Interviewer: How does a small protein grip a site where greasy side chains lie among polar and charged ones, spread over strands and loops? That is the problem posed by this Mif2/CENP-C cupin domain-containing protein from Trichonephila.

The target sequence, possibly a single domain, is: MGIEKGTEEDNFGIRQILKKRKAREIKSLKKNPAKAVKKTSILDTETGGTVHVLVHRPFESLEWTVPPTEVKDSPSYHVAKSFTSESMSFGFLDIFPFSSKETQIFPNKNLHFVLIKGHLEVTIQHAKFTFKVGDSWIVPMGVPYSIKNCTRAKALVSFSTFKE

The starting design, an 84-residue helical minibinder, is: SDEELARARRLADRFASYMNGDVRDVFSRPGTSPEDKRDAASRLFALFAEARDAARRAGDKRIIDSAMDSLDSIMKEHPALEYI

Backbone model:
């Protein structure tokens, strides 16, 4: 199985900007600059060949985005996905001070969260919880939930979504 | 019961009608506000949950499976619906 090279699209340096400015409006400029992420050589035990796959992502390489359902100028939170596939995703939420991720139903996947920094109030259907660093929670598929940061400090949450 | 099945069908039809109308409209039109996108997605998912719950009470798994397939399809068509 071949591994697509992603370093050119993800690798963004000043000299590259200067050289490519004439060539085109550039995909790397549409993405926020991010630290280059290296693939790892892994032996494919079924074929005996070597594949180069992404198995790690440094936190500083994350690309933070405003979800399309948030106001660009004053979002309540940012999202950064670290790994994704058809059936699952992993990443982080930055939830801004005095801000909320409003009630959402995630209808086709379960969610798991871990609070990394800050304090959060989480409502899962009709149950309300106050969480501290290290706490985790799940939201079963189809269950409404919301996340509220009632503090002056930004909160950081790890998330994963999965089917089954 | 026949009453429960009829309710499940009505809710599934409401879900499908909203999906095929307002949701596609909101997510296909350029310049739609983030608030409008969030409202449409929230209503779509609430209608889905209502139909699913009614179908469970009626014991009709086919309605659930059909609604899930439709949801998967529109989320592939408009990935912004699957926001985190």
């Amino acid at each position: 199985m071949g591994i697509e090279k992603g370093t050119e699209e993800d690798n963004f340096g000043i000299r590259q900007i200067l050289k490519k400015r004439k060539a085109r409006e550039i995909k790397s400029l549409k993405k926020n600059p991010a630290k280059a992420v290296k693939k790892t050589s892994i032996l494919d035990t079924e074929t005996g060949g070597t594949v180069h796959v992404l198995v790690h992502r440094p936190f500083e390489s994350l690309e933070w985005t405003v979800p399309p359902t948030e106001v660009k100028d004053s979002p309540s939170y940012h999202v950064a996905k670290s790994f994704t596939s058809e059936s699952m995703s992993f990443g982080f939420l930055d939830i801004f001070p005095f801000s909320s991720k409003e009630t959402q139903i995630f209808p086709n996947k379960n969610l798991h969260f871990v609070l990394i920094k800050g304090h959060l109030e989480v409502t899962i259907q009709h149950a309300k919880f106050t969480f501290k660093v290290g706490d985790s929670w799940i939201v079963p598929m189809g269950v409404p939930y919301s996340i509220k940061n009632c503090t002056r400090a930004k909160a950081l949450v790890s998330f994963s979504t999965f089917k089954e | 019961s026949d009453e429960e099945l009829a309710r499940a069908r009505r809710l599934a039809d409401r879900f499908a009608s909203y999906m095929n109308g307002d949701v596609r409209d909101v997510f296909s039109r350029p310049g739609t506000s983030p608030e409008d996108k969030r409202d449409a997605a929230s209503r779509l998912f609430a209608l889905f949950a209502e139909a699913r719950d009614a179908a469970r009470r009626a014991g009709d798994k086919r309605i659930i499976d059909s609604a899930m397939d439709s949801l998967d399809s529109i989320m592939k068509e408009h990935p912004a619906l699957e926001y985190i």

Designer: Every structure and binding effect here is computed, not measured. Each mutant is built on the reference, the best design so far, and compared with it.

Interviewer: The binder's Met75, in helix 3, rests against the target's Pro107 and Asn108. Is binding worse or better with M75Q?

Designer: Worse, by prediction. The mutant cannot be placed reliably, but a polar amide plausibly suits the proline ring less well than methionine does.

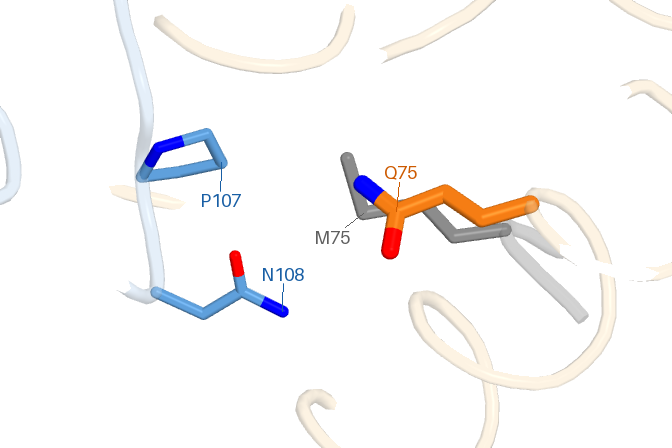
M75Q beside target Pro107 and Asn108, with the old side chain gray, the new one orange and target residues blue. Here and below, any dashes link polar atoms that lie close in one sampled model; the text follows the consensus of the predictions, so the two can differ.

Interviewer: Binder Phe45, in helix 2, contacts target Ile105 and Pro107. The terminal Ile84 touches target Val79, Phe106 and Phe159, and its backbone hydrogen-bonds to Tyr77. What happens with F45R/I84L?

Designer: Predicted binding deteriorates, and the placement is uncertain. Putting a charge against nonpolar residues could be costly, though the substitutions cannot be separated.

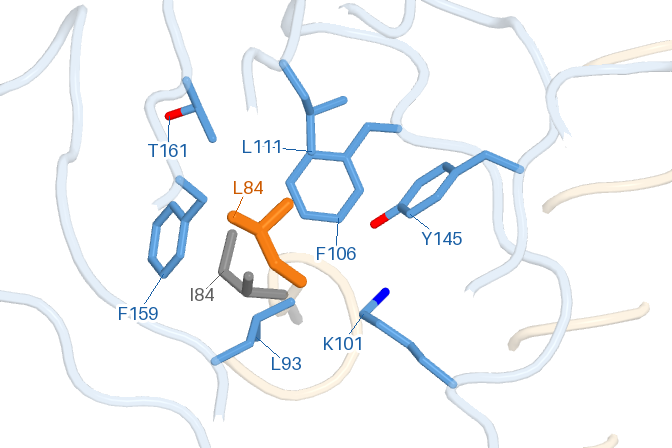
I84L with target Phe106, Leu111 and Phe159.

Interviewer: Binder Pro34, in helix 2, meets target Thr69, Glu70 and Val71. Would P34F/I84V, which also shortens the terminal side chain, mature affinity?

Designer: No, it sharply erodes predicted affinity. No dependable complex emerges, so crowding by the phenyl ring and lost contact at the tail are only guesses.

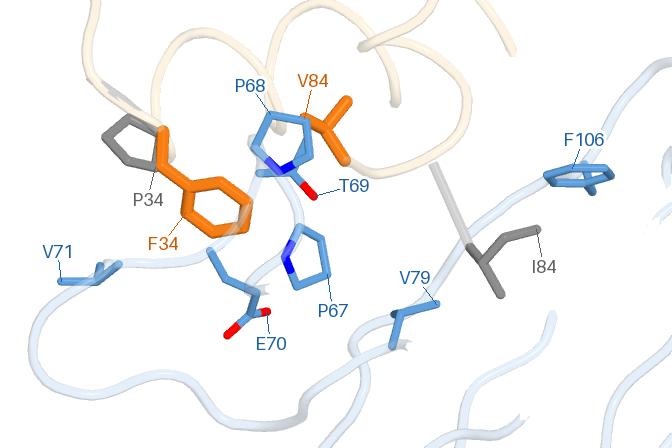
P34F/I84V laid onto the reference pose, with target Thr69, Val71, Val79 and Phe106.

Interviewer: Binder Tyr83 touches target Thr69 and Gln104, with a backbone hydrogen bond to the latter. Rate Y83T/I84Y, which moves the aromatic ring to the end of the chain.

Designer: Very harmful, the predictions say. The mutant has no trustworthy pose; perhaps a ring at 84 cannot replace one at 83.

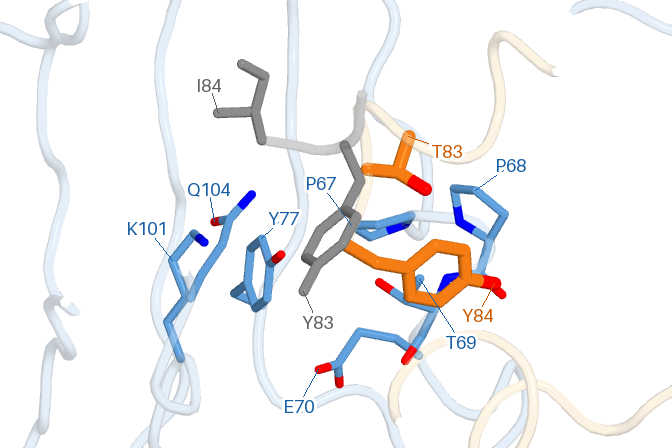
Y83T/I84Y laid onto the reference pose, with target Thr69, Tyr77 and Gln104.

Interviewer: Binder Glu82 lies against target Phe106 and forms a salt bridge with Lys109. Does P34A/E82N/I84P, which also alters Pro34 and Ile84, lose or gain affinity?

Designer: It gains greatly in predicted affinity and becomes the reference. The binder shifts. Its Ala34 touches target Thr69 and Val71, the Asn82 backbone hydrogen-bonds to target Lys81, and Pro84 meets target Leu111 and Phe159, with a backbone bond to Lys101. Binder Asp72 also gains polar partners. Proline may stiffen the tail in a useful shape, but no substitution can be credited alone.

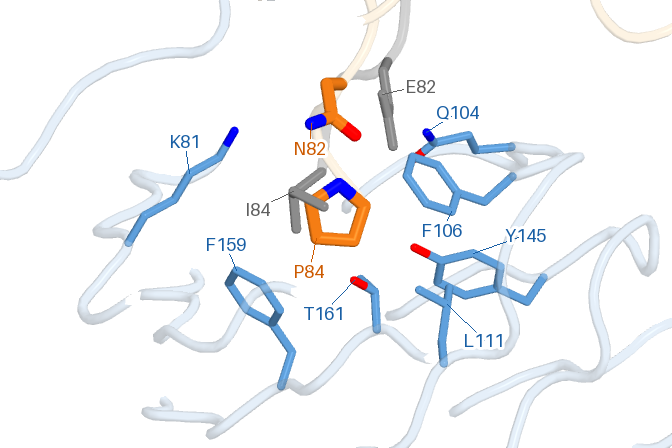
E82N and I84P with target Lys81, Leu111 and Phe159.

Interviewer: Binder Tyr83 now lies against target Thr65, Pro67, Pro68, Val79 and Lys81, while Arg52 in helix 2 grazes target Met141 and Gly142. Explain how R52Q/Y83E affects affinity.

Designer: It loses heavily in the calculation. Gln52 hydrogen-bonds to the target's Gly142 backbone, and Glu83 forms a salt bridge with target Lys81. These apparently cannot repay the loss of the ring's packing.

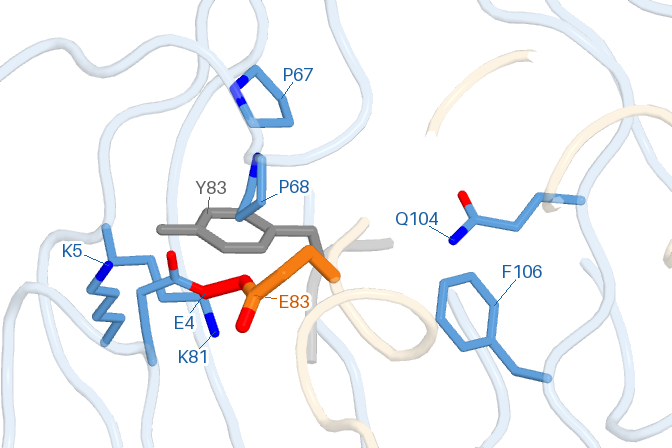
Y83E with target Pro67, Pro68 and Lys81.

Interviewer: Is binding worse or better with Y83E alone, replacing that same ring?

Designer: Far worse, as modelled. Glu83 keeps only the backbone bond to target Gln104. This substitution suffices for a large loss, probably because a carboxylate cannot cover prolines and valine as a flat ring does.

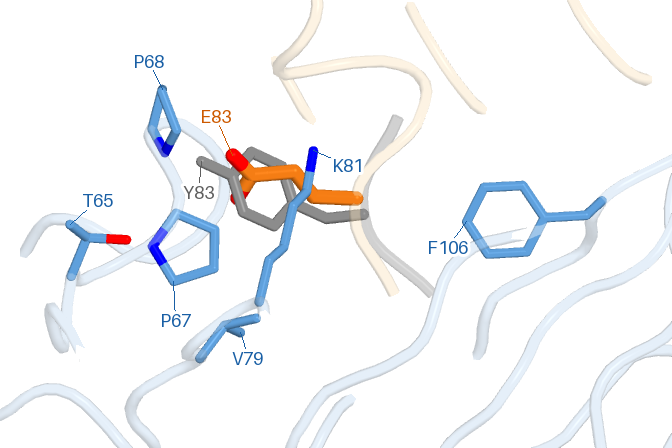
Y83E with target Thr65, Pro67, Pro68 and Val79.

Interviewer: Binder Arg38, in helix 2, hydrogen-bonds to the target's Thr69 backbone and pairs with Glu70. In the tail, Ala80 touches target Pro68 and Leu81 brushes Phe106. What happens with R38Y/A80R/L81F?

Designer: Predicted binding deteriorates badly, with no reliable placement. Tyrosine cannot keep the salt bridge, although added bulk in the tail could also be responsible.

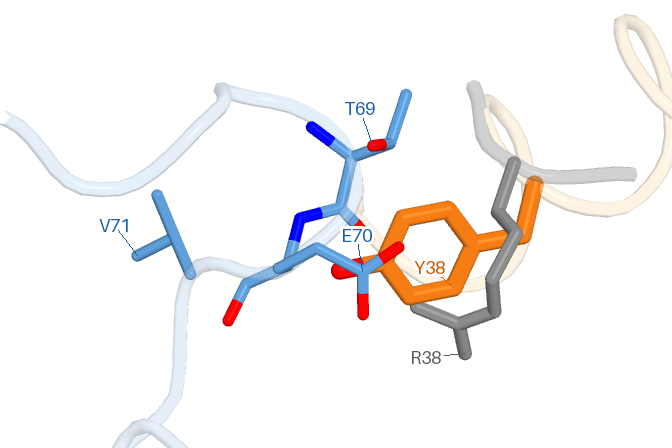
R38Y laid onto the reference pose, with target Thr69, Glu70 and Val71.

Interviewer: Binder Asp72, in helix 3, hydrogen-bonds to target Asn108 and pairs with Lys163. Asn82 and Pro84 hold the tail against target Lys81, Lys101, Leu111 and Phe159. Would D72A/N82W/P84W mature affinity?

Designer: No, computed affinity erodes severely. The geometry is unresolved, but two large indoles may not fit where the tail sits.

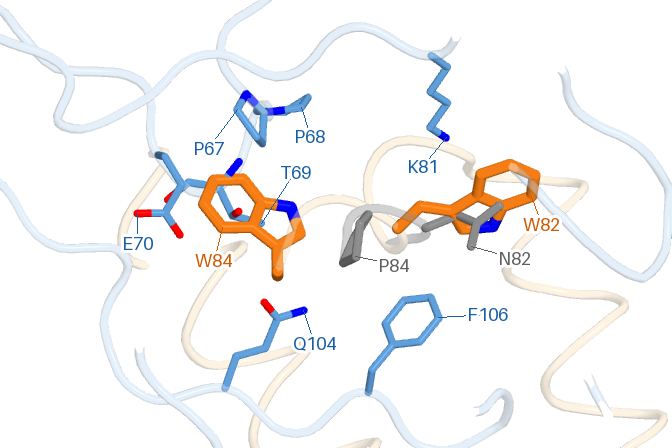
N82W and P84W laid onto the reference pose, with target Lys81, Gln104 and Phe106.

Interviewer: Binder Ser42, in helix 2, has no lasting target contact. How do you rate S42N?

Designer: Strongly harmful, by prediction. Asn42 hydrogen-bonds to the target's Thr103 backbone, while binder Lys76 loses target Glu86 and Tyr83 loses Thr65. The contacts do not explain so large a drop.

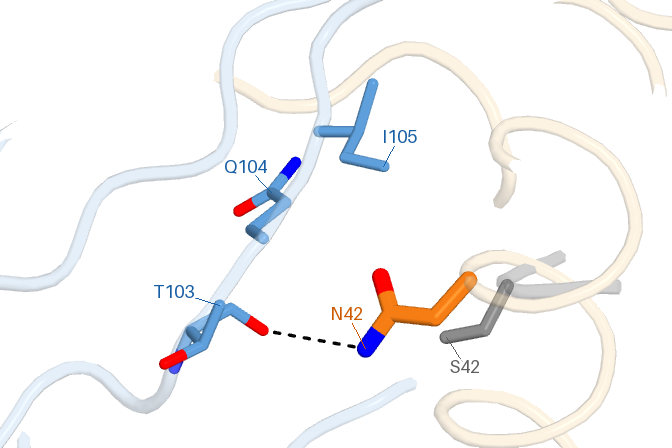
S42N with target Thr103, Gln104 and Ile105.

Interviewer: Binder Ala49, further along that helix, also lacks a steady partner. Does A49I lose or gain affinity?

Designer: It gains predicted affinity and is the new reference. Ile49 reaches target Gly142. Glycine leaves room for a neighbour, and the branched hydrocarbon probably fills it, outweighing some contacts lost elsewhere.

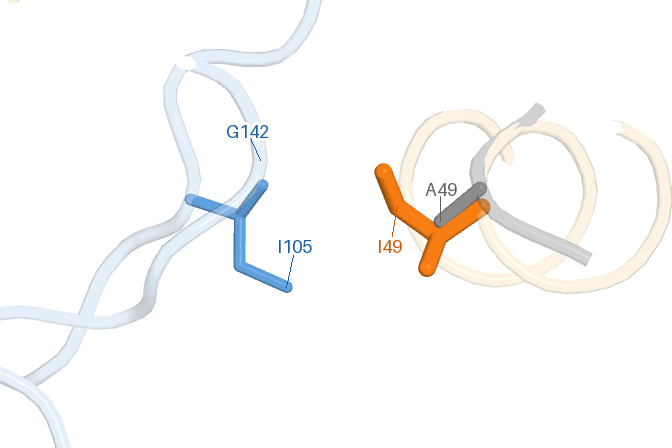
A49I with target Ile105 and Gly142.

Interviewer: Binder Met68, in helix 3, leans on target Asn108. Explain which way M68K moves affinity.

Designer: It loses affinity in the model. Lys68 finds no stable partner. Its charged tip may prefer water, and the target's Lys163 could repel it.

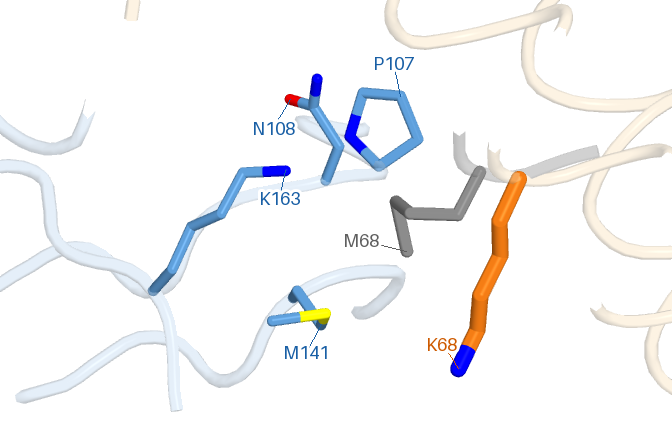
M68K with target Pro107, Asn108 and Lys163.

Interviewer: Binder Phe45 currently sits against target Pro107. Is binding worse or better with F45L?

Designer: Much worse, computationally. Leu45 touches target Ile105 and Pro107, but binder Leu71 loses Asn108 and Pro84 loses Leu111. Being hydrophobic seems insufficient here; the ring's size and shape may help seat the binder.

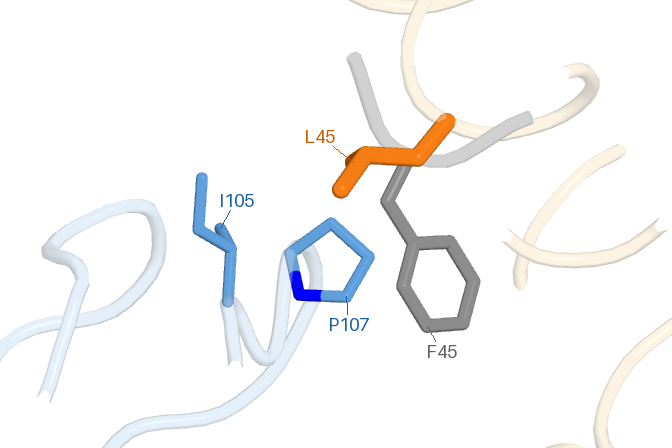
F45L with target Ile105 and Pro107.

Interviewer: Binder Ala34 touches target Thr69, Ile49 touches Gly142, and Arg52 skims Met141 and Gly142. What happens with A34K/I49M/R52Q?

Designer: Predicted binding deteriorates steeply. Lys34 meets target Glu70, Met49 reaches Ile105 and Pro144, and Gln52 has no steady contact. The binder shifts, taking its Phe45 and Phe48 off target Pro107. The cause cannot be assigned to one substitution.

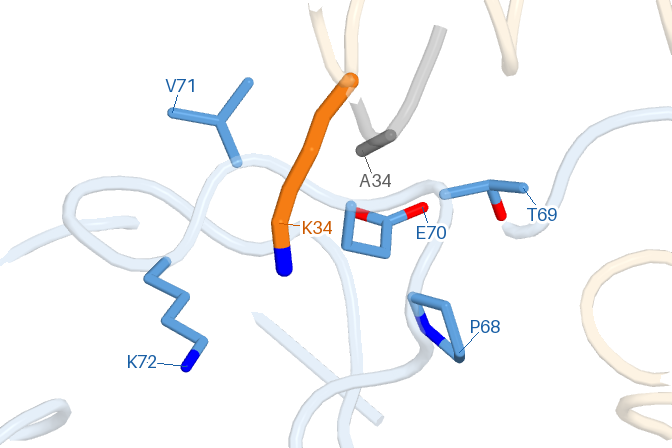
A34K with target Thr69, Glu70 and Val71.

Interviewer: Binder Lys37, in helix 2, lies along target Pro68, and binder Leu81 only grazes Phe106. Would K37Q/L81K mature affinity?

Designer: No, predicted affinity falls a long way, and no convincing pose remains. Glutamine may cover the proline less well, or the new lysine may be unwelcome near the target's own lysines.

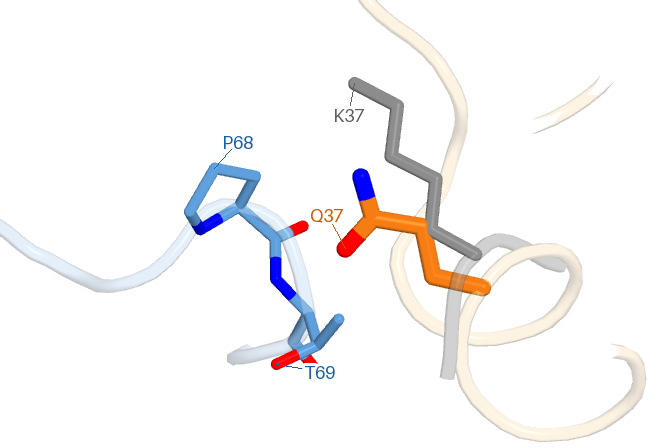
K37Q laid onto the reference pose, with target Pro68 and Thr69.

Interviewer: Binder Asp72 still bonds to target Asn108 and Lys163. Rate D72R.

Designer: Very harmful, according to the prediction. Arg72 makes no lasting contact. A long, positive side chain probably fits poorly near the target's Lys163.

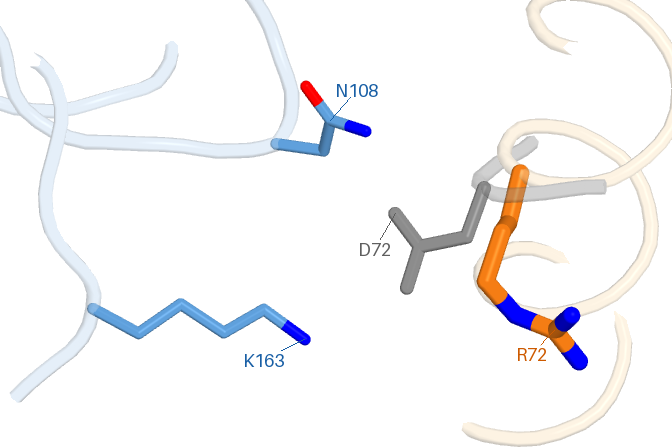
D72R with target Asn108 and Lys163.

Interviewer: Binder Met19, in helix 1, has no steady target contact. Does M19A/D72A, which also removes those Asp72 bonds, lose or gain affinity?

Designer: It gains, as computed, and becomes the reference. Ala72 rests on target Pro107, while Ala19 still has no partner. Binder Phe27 and Lys37 pick up target Thr69, though Phe45 and Phe48 leave Pro107. The salt bridge is thus dispensable in this combination. A methyl may suit the proline, or Ala19 may act through the binder's fold; neither is isolated.

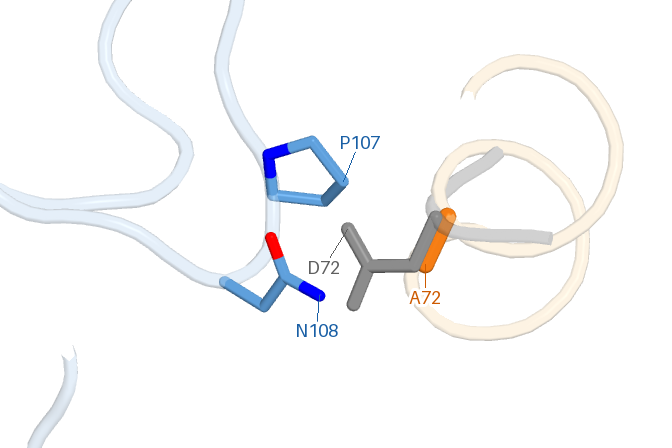
D72A with target Pro107 and Asn108, the old binder laid onto the new pose.

Interviewer: Alongside Ala72 on target Pro107, binder Pro84 now contacts target Phe106 and Phe159, its backbone bonded to Lys101. Explain what A72Y/P84E does to affinity.

Designer: It loses a great deal of predicted affinity. Tyr72 touches target Pro107 and Asn108, and Glu84 forms salt bridges with target Lys81 and Lys109. But Glu84 leaves Phe106, and binder Tyr83 loses its backbone bond to Lys101. A looser tail or crowding at 72 could be the cost.

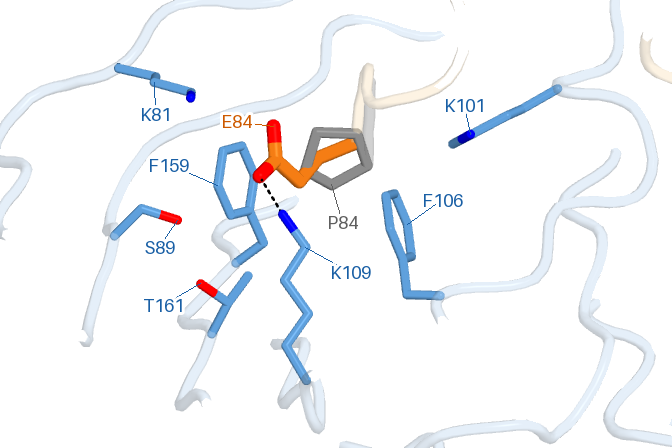
P84E with target Lys81, Lys101, Phe106, Lys109 and Phe159.

Interviewer: Which design is best overall?

Designer: The one carrying M19A/P34A/A49I/D72A/E82N/I84P. It is predicted to bind far better than the start, with a confidently modelled interface.

Its sequence is: SDEELARARRLADRFASYANGDVRDVFSRPGTSAEDKRDAASRLFALFIEARDAARRAGDKRIIDSAMDSLASIMKEHPALNYP

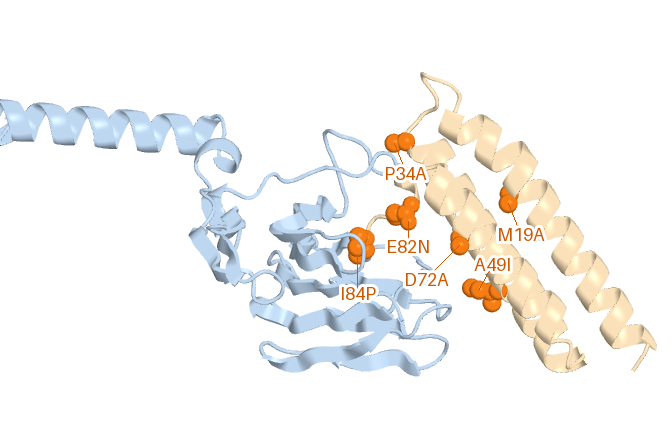
The final complex, target pale blue and binder pale orange, with side chains that differ from the start as orange spheres.

Interviewer: What does this target want from a binder?

Designer: The predictions favor nonpolar cover for the target's Ile105, Phe106 and Pro107, supplied by binder Phe45, Phe48, Ile49, Met68, Leu71, Ala72 and Met75. Single substitutions support an aromatic ring at 45, isoleucine over alanine at 49, and methionine over the polar replacements tried at 68 and 75.

In the tail, they favor Tyr83 across target Pro67, Pro68 and Val79. The best design pairs it with Pro84 against target Phe106 and Phe159, and backbone hydrogen bonds to Lys101 and Gln104. Binder Ala34, Lys37 and Arg38 hold the target loop from Pro68 to Val71, with Arg38 pairing with Glu70, though evidence at those positions and at 84 comes only from combined substitutions.

They disfavor asparagine in place of the small Ser42, arginine at 72, and trading ring packing for charge. New hydrogen bonds and salt bridges repeatedly appear in mutants with weaker predicted binding, so close nonpolar fit looks like the better guide here.